User: The target is the methicillin resistance regulatory protein MecI.

Target sequence: MEQIKLFDSEIKIMELLWDNGPTSAKNLSVMAQDRTGWNKNTTYTIIKKLIEKNAVKREEPNFVCIPLITREQVQLAETSNLINKLYKGSKKLFFASFIQNENLSKEEIEELRRIIEKNGK

Starting minibinder sequence: NDEDEEPSDETNLRMLRLAFRFYLRLSAGLPVVVEIGGEERRYERGEPDKLAEDLRKKSNPRFMRLVGILLQGDVFIPRAMQ

Computed backbone of the complex, before any changes:
């Protein structure tokens, strides 16, 4: 699951499912149009891709779409993908770069140390 | 479809830095003031989840939506530092 890669358009549909629970494809298209301006055919195409990726299943009657992955799984995958791409999987290098390139206040530095110690070795 | 375009490495770096800076400021007790969906919004200590939710849901470009996704606390703590 943390290996699932979703396009931004696919994540937007997943957000609707996570917020509303199981939802028909028709209702998803209405919600997506309100949020993004997409037409119905765009939403149906995205739903089909999500089914192919095993992120959604669609059940009868009425083509109710049910999310098969959680918001937390996608959020973890997105963060891991970015850190892998930019820092070759090294969160330590990210934090070192962050400290060097940001003008952190004393309060921010102390809080960063607390966060690292809370979750470090 | 512009929503499926990959951000540049420079843009990705800016997303990560901004998300972590937001988290760090709120965790340190400093406010975050940011424009979301055309409205200026203020967030205080204890509100990083609310900020993240607003960023994800308020018709923002992928940049700010991904900033909202990255803003969740535990995802920033590097396990490699263990």
């Amino acid at each position: 699951m943390e290996q699932i890669k979703l396009f931004d358009s696919e994540i937007k549909i997943m957000e609707l499912l996570w917020d509303n629970g199981p939802t028909s494809a028709k209702n998803l298209s209405v919600m997506a149009q309100d949020r993004t301006g997409w037409n119905k055919n765009t939403t149906y195409t995205i739903i089909k891709k999500l089914i192919e990726k095993n992120a959604v299943k669609r059940e009868e009657p009425n083509f109710v779409c049910i999310p098969l992955i959680t918001r937390e799984q996608v959020q973890l995958a997105e963060t891991s993908n970015l850190i892998n791409k930019l820092y070759k999987g090294s969160k330590k290098l990210f934090f070192a770069s962050f400290i060097q390139n940001e003008n952190l206040s004393k309060e921010e530095i102390e809080e960063l140390r607390r966060i690292i110690e809370k979750n470090g070795k | 479809n512009d929503e499926d375009e990959e951000p540049s490495d420079e843009t990705n770096l800016r997303m990560l830095r901004l998300a972590f800076r937001f988290y760090l400021r709120l965790s340190a007790g400093l406010p975050v003031v940011v424009e979301i969906g055309g409205e200026e919004r203020r967030y205080e200590r204890g509100e990083p989840d609310k900020l993240a939710e607003d960023l994800r849901k308020k018709s923002n470009p992928r940049f700010m939506r991904l900033v909202g996704i990255l803003l969740q606390g535990d995802v920033f703590i590097p396990r490699a530092m263990q």

All structures and binding effects here are computational predictions, with no experimental measurements behind them.

Does substituting D4S and N12D in the binder help or hurt?

Expert: It hurts, by prediction. Loop residue 4 gives up a faint contact with target D8, while residue 12, in helix 1, still rests against target L82. A charge beside that leucine may be unfavorable, but neither substitution is tested alone. The starting design remains the parent sequence.

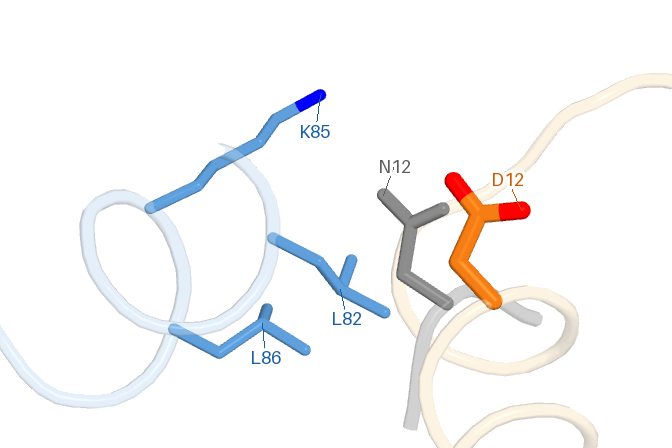
N12D is shown with target L82, K85 and L86, with the old side chain gray, the new one orange and target residues blue. Throughout, dashed lines are the polar contacts of just the one model drawn; the description keeps to bonds found in a majority of the models.

User: What is the expected binding outcome of R21E?

Expert: Probably much diminished binding. In helix 1, binder R21 lies against target F98, L104 and E108, forms salt bridges with E102 and E108, and hydrogen-bonds to the N103 backbone. The mutant has no reliable bound structure, plausibly because glutamate repels those acidic residues.

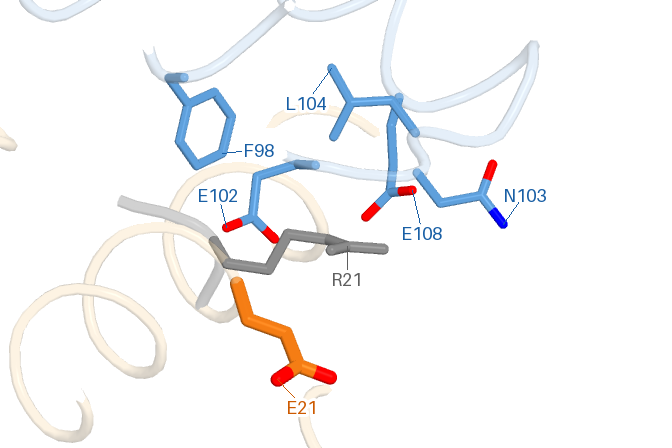
R21E is overlaid on the parent's pose beside target F98, E102, N103, L104 and E108.

User: By your best estimate, does L16A with R21M strengthen, weaken or preserve binding?

Expert: It weakens it greatly, by this estimate, and the binder cannot be placed with confidence. Alanine probably falls short of target F94, which binder L16 touches, and methionine cannot make arginine's salt bridges. Either loss could be responsible.

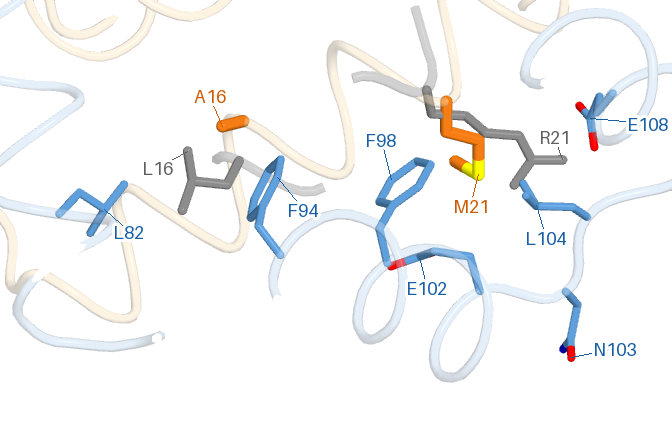
R21M and L16A are shown with target L82, F94, F98, E102, N103, L104 and E108.

User: I'm deciding whether to order D74F. Does it bind better or worse than the parent sequence?

Expert: Better; predicted binding improves. Binder D74, in helix 3, has no consistent partner, whereas phenylalanine settles against target T79 and F94, probably extending the hydrophobic interface. The binder also shifts, bringing its I69 against target I11 and E78 and taking its M81 off target F95. D74F joins the parent sequence.

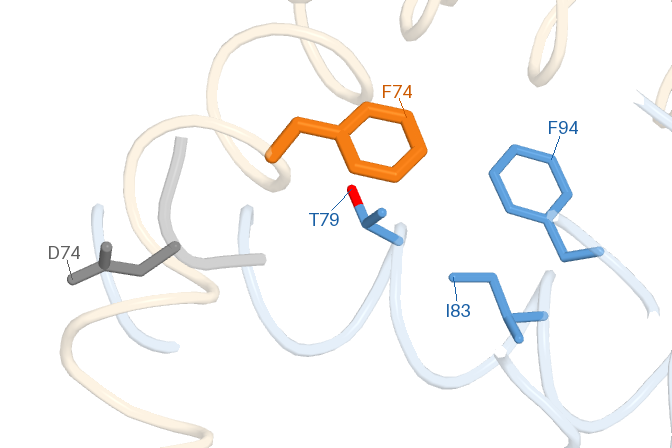
D74F is shown with target T79, I83 and F94, with the old binder overlaid on the new pose.

User: Does R21N with R25Y make the association less stable?

Expert: Yes, the modelled association becomes far less stable, with no trustworthy bound arrangement. Both helix 1 arginines pair with target E108 in the parent, and R21 also pairs with target E102. The replacements are neutral, and asparagine may be too short to cover target F98 and L104, though the two effects cannot be separated.

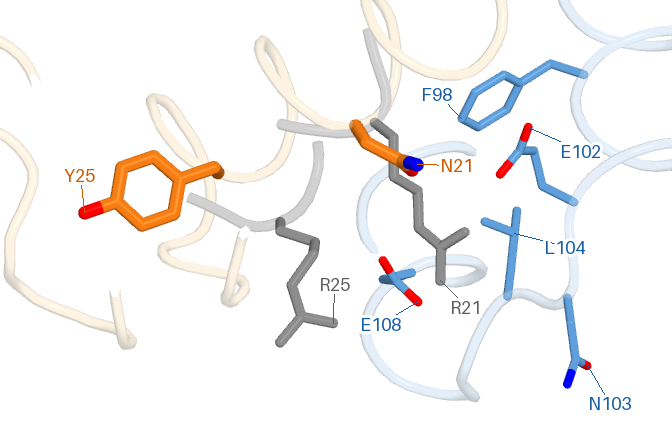
R21N and R25Y are overlaid on the parent's pose beside target F98, E102, N103, L104 and E108.

User: If the E3D mutant were made, would it lose grip on the target?

Expert: No, its predicted grip stays about the same. Either acid at this loop position forms a salt bridge with target K12, so length seems to matter little. The parent sequence keeps E3.

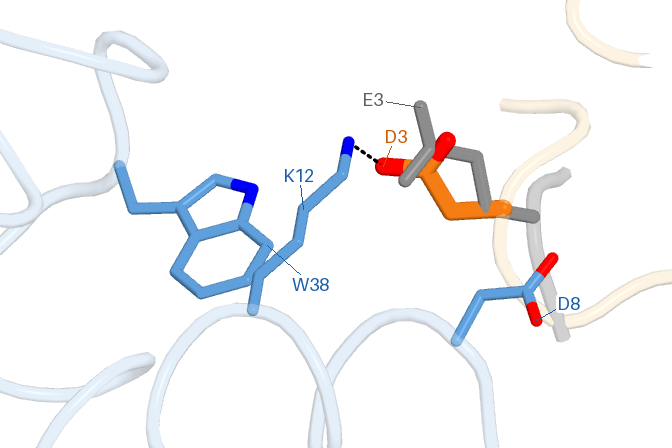
E3D is shown with target D8, K12 and W38.

User: Does E3R with F20H help or hurt?

Expert: It is predicted to hurt badly, leaving no dependable pose. Binder F20, in helix 1, nestles among target F94, F95, F98 and L112, a hydrophobic patch likely to suit polar histidine poorly. E3R also reverses the charge that pairs with target K12, so both may contribute.

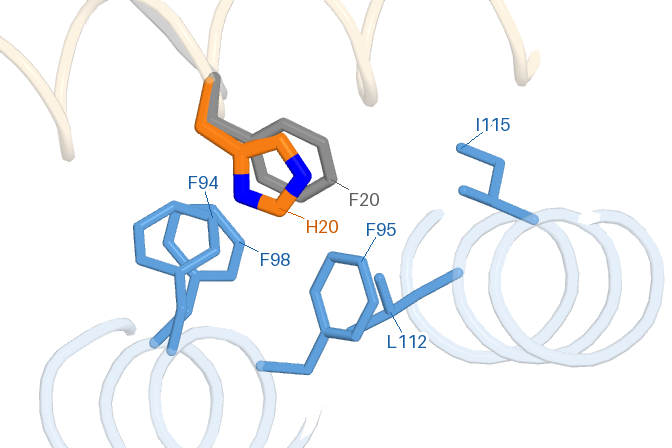
F20H is overlaid on the parent's pose beside target F94, F95, F98, L112 and I115.

User: What outcome is expected for M81A?

Expert: Probably unchanged binding. In the current parent, M81 of helix 3 only brushes target K91 and N119. Alanine makes no lasting contact, but there is apparently little to lose. M81 stays.

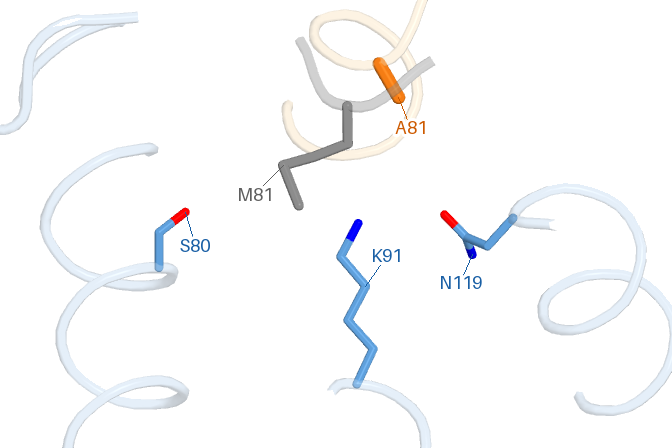
M81A is shown with target S80, K91 and N119.

User: Would you estimate that S27K with L66R strengthens, weakens or preserves binding?

Expert: It strengthens it, by this estimate. In helix 3, binder L66 hardly reaches target D8, while arginine forms salt bridges with D8 and E78. In helix 1, K27 stays against target E111 but loses serine's hydrogen bond. Positive charge plausibly suits these acidic surroundings, although neither substitution can take sole credit. Both enter the parent sequence.

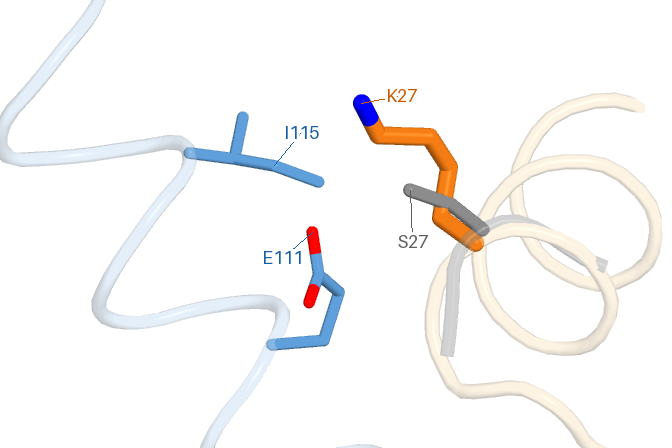
S27K is shown with target E111 and I115.

User: Suppose I order L13I with R21Y. Does that bind better or worse than the parent sequence?

Expert: Neither, it's predicted to be about the same. In helix 1, I13 keeps target L86 but loses Y87. Binder Y21 gives up arginine's salt bridges and hydrogen bond yet still covers target F98 and L104. This suggests that bulky packing can suffice at position 21, at least in this background. Neither substitution is kept.

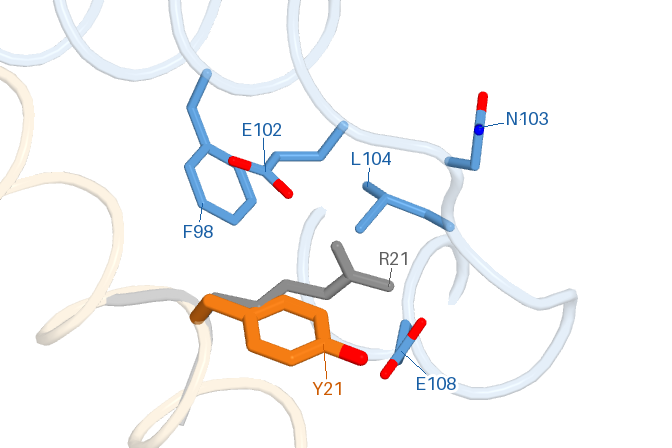
R21Y is shown with target F98, E102, N103, L104 and E108.

User: Does A80S destabilize the association?

Expert: No, computed stability is about the same. Alanine and serine alike merely graze target L76 from helix 3, and the parent sequence keeps A80.

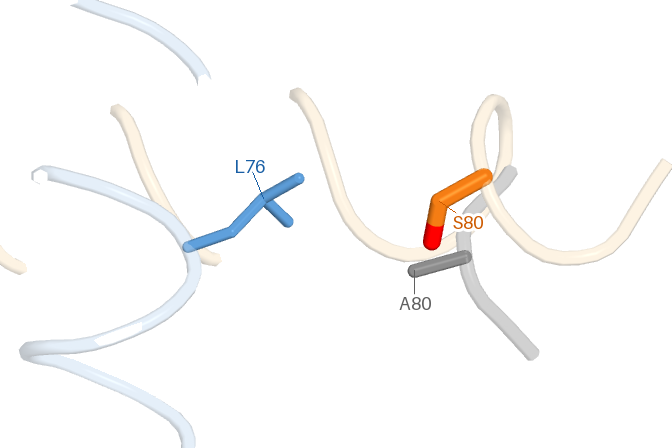
A80S is shown with target L76.

User: Would the L70V mutant lose its grip?

Expert: No, its grip is expected to stay much the same. In helix 3, the smaller valine loses target E78 but retains contact with T79 and L82, along with the backbone hydrogen bond to T79, which appears sufficient. The parent sequence retains L70.

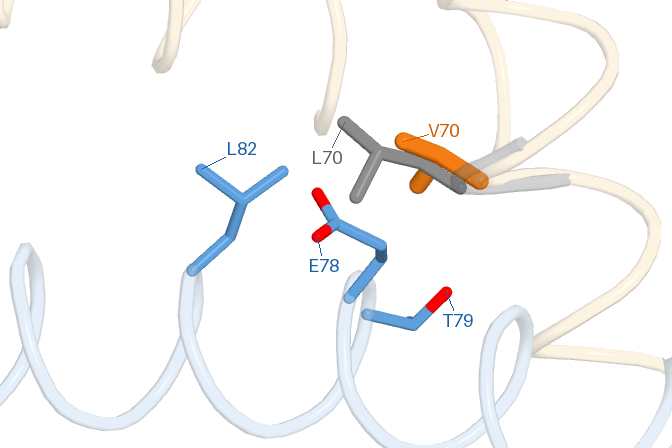
L70V is shown with target E78, T79 and L82.

User: Does L24E help or hurt?

Expert: It hurts severely in the prediction. Binder L24, in helix 1, touches target F98, L104 and L112 as well as E108 and E111. Glutamate loses the hydrophobic partners and remains beside the acids, so lost packing and repulsion probably compound each other. Binder F20 also loses target F94.

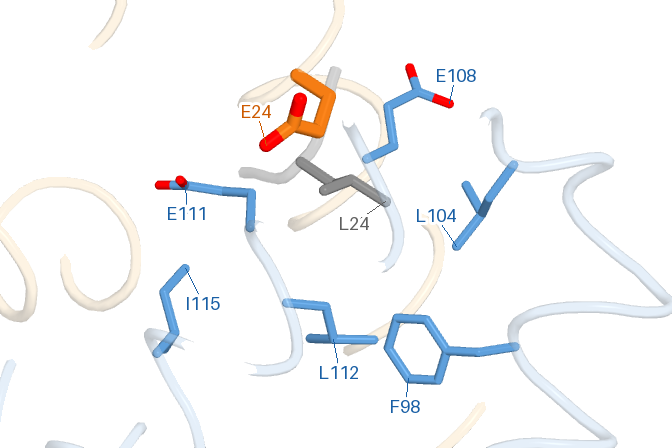
L24E is shown with target F98, L104, E108, E111, L112 and I115.

User: What is the expected outcome of F76L?

Expert: Probably improved binding. The binder's F76, in helix 3, lies against target E72, Q75 and L76, and leucine keeps all but Q75. It may fit more comfortably, but the contacts do not explain the gain. F76L is carried into the parent sequence.

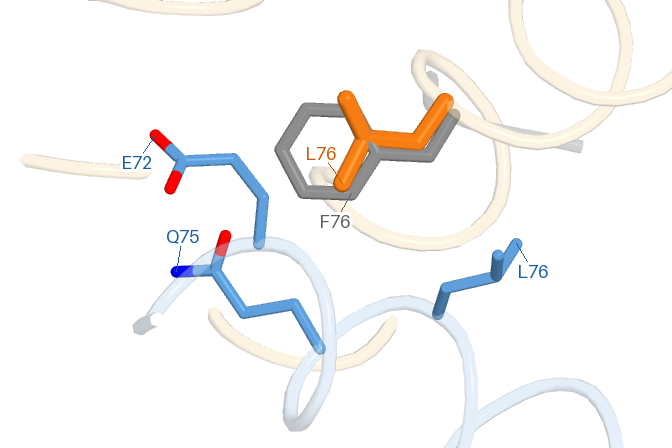
Binder F76L is shown with target E72, Q75 and L76.

User: What is your estimate for Q72Y: stronger, weaker or preserved binding?

Expert: Weaker, by this estimate. Both side chains meet target Q75 from helix 3. Binder I69 loses target I11, hinting that the larger ring disturbs nearby packing, but the cause is unclear.

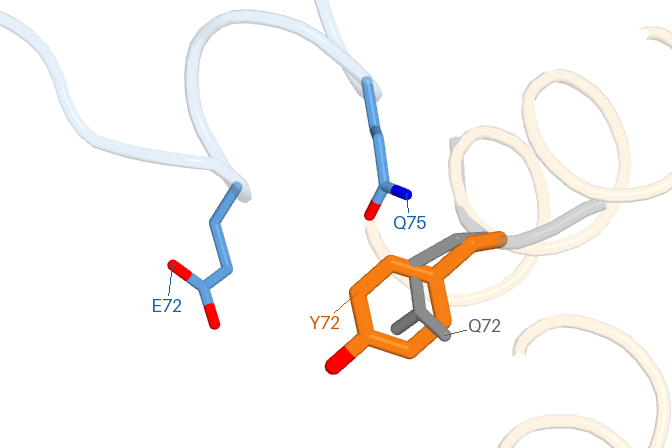
Q72Y is shown with target E72 and Q75.

User: I'm considering ordering the binder's L76T mutant. Is it better or worse than the parent sequence?

Expert: Far worse; predicted binding drops sharply. Threonine loses target L76 and scarcely reaches E72. Since both leucine and phenylalanine fare better, this position seems to need a hydrophobic side chain with enough reach.

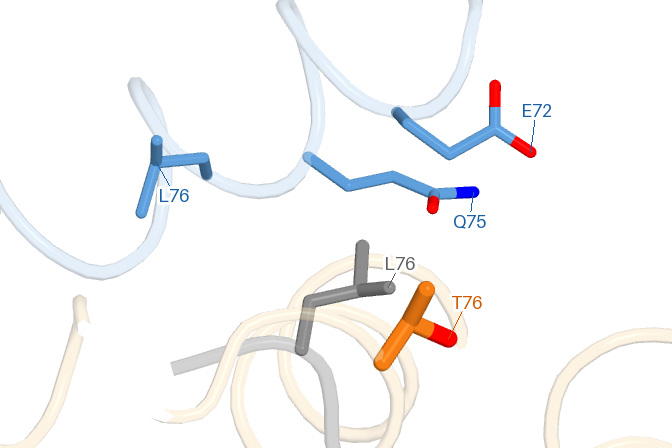
Binder L76T is shown with target E72, Q75 and L76.

User: Does R56K make the association less stable?

Expert: Yes, it is computed to be far less stable. In helix 2, lysine keeps arginine's salt bridge with target E15 and likewise sits near the positive target R71, so the contacts leave this large drop unexplained.

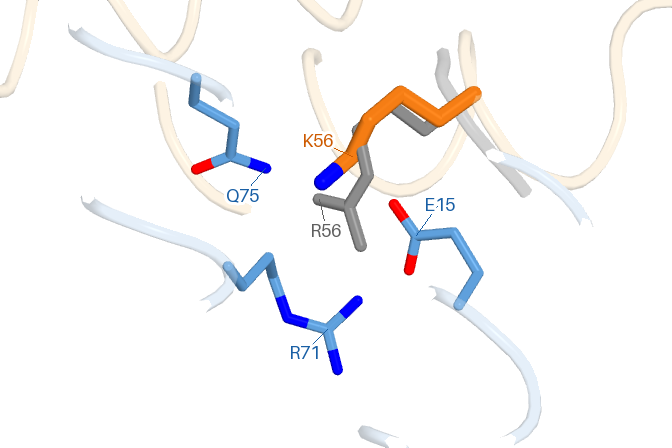
R56K is shown with target E15, R71 and Q75.

User: Which design is best overall, and what does this target want from a binder?

Expert: The best carries S27K, L66R, D74F and F76L. It is predicted to bind far better than the start, with a confidently modelled interface.

Final sequence: NDEDEEPSDETNLRMLRLAFRFYLRLKAGLPVVVEIGGEERRYERGEPDKLAEDLRKKSNPRFMRRVGILLQGFVLIPRAMQ

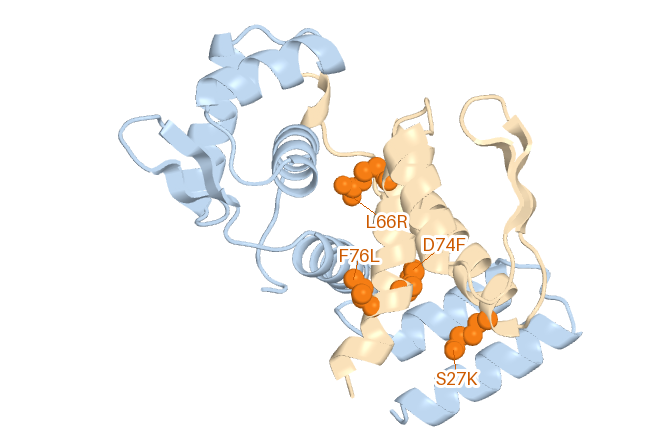
The final complex shows the target in pale blue and the binder in pale orange, with side chains that differ from the start as orange spheres.

The predictions favor a hydrophobic face on helix 1, where binder L16, F20 and L24 cover the target patch around F94, F95, F98 and L112. Beside it, position 21 appears to need a large side chain, arginine or tyrosine, against target F98 and L104. On helix 3, they favor phenylalanine at 74 against target T79 and F94, leucine at 76 against target E72 and L76, and leucine or valine at 70.

Around this core, they favor positive residues facing target acids: arginine rather than lysine at 56 for target E15, and the K27 and R66 combination near target E111 and D8. Binder positions 80 and 81 tolerate the small residues tried.

They argue against glutamate at binder positions 21 or 24, threonine at 76 and tyrosine at 72. N12D, L16A and F20H also call for caution, though each appears only alongside another substitution.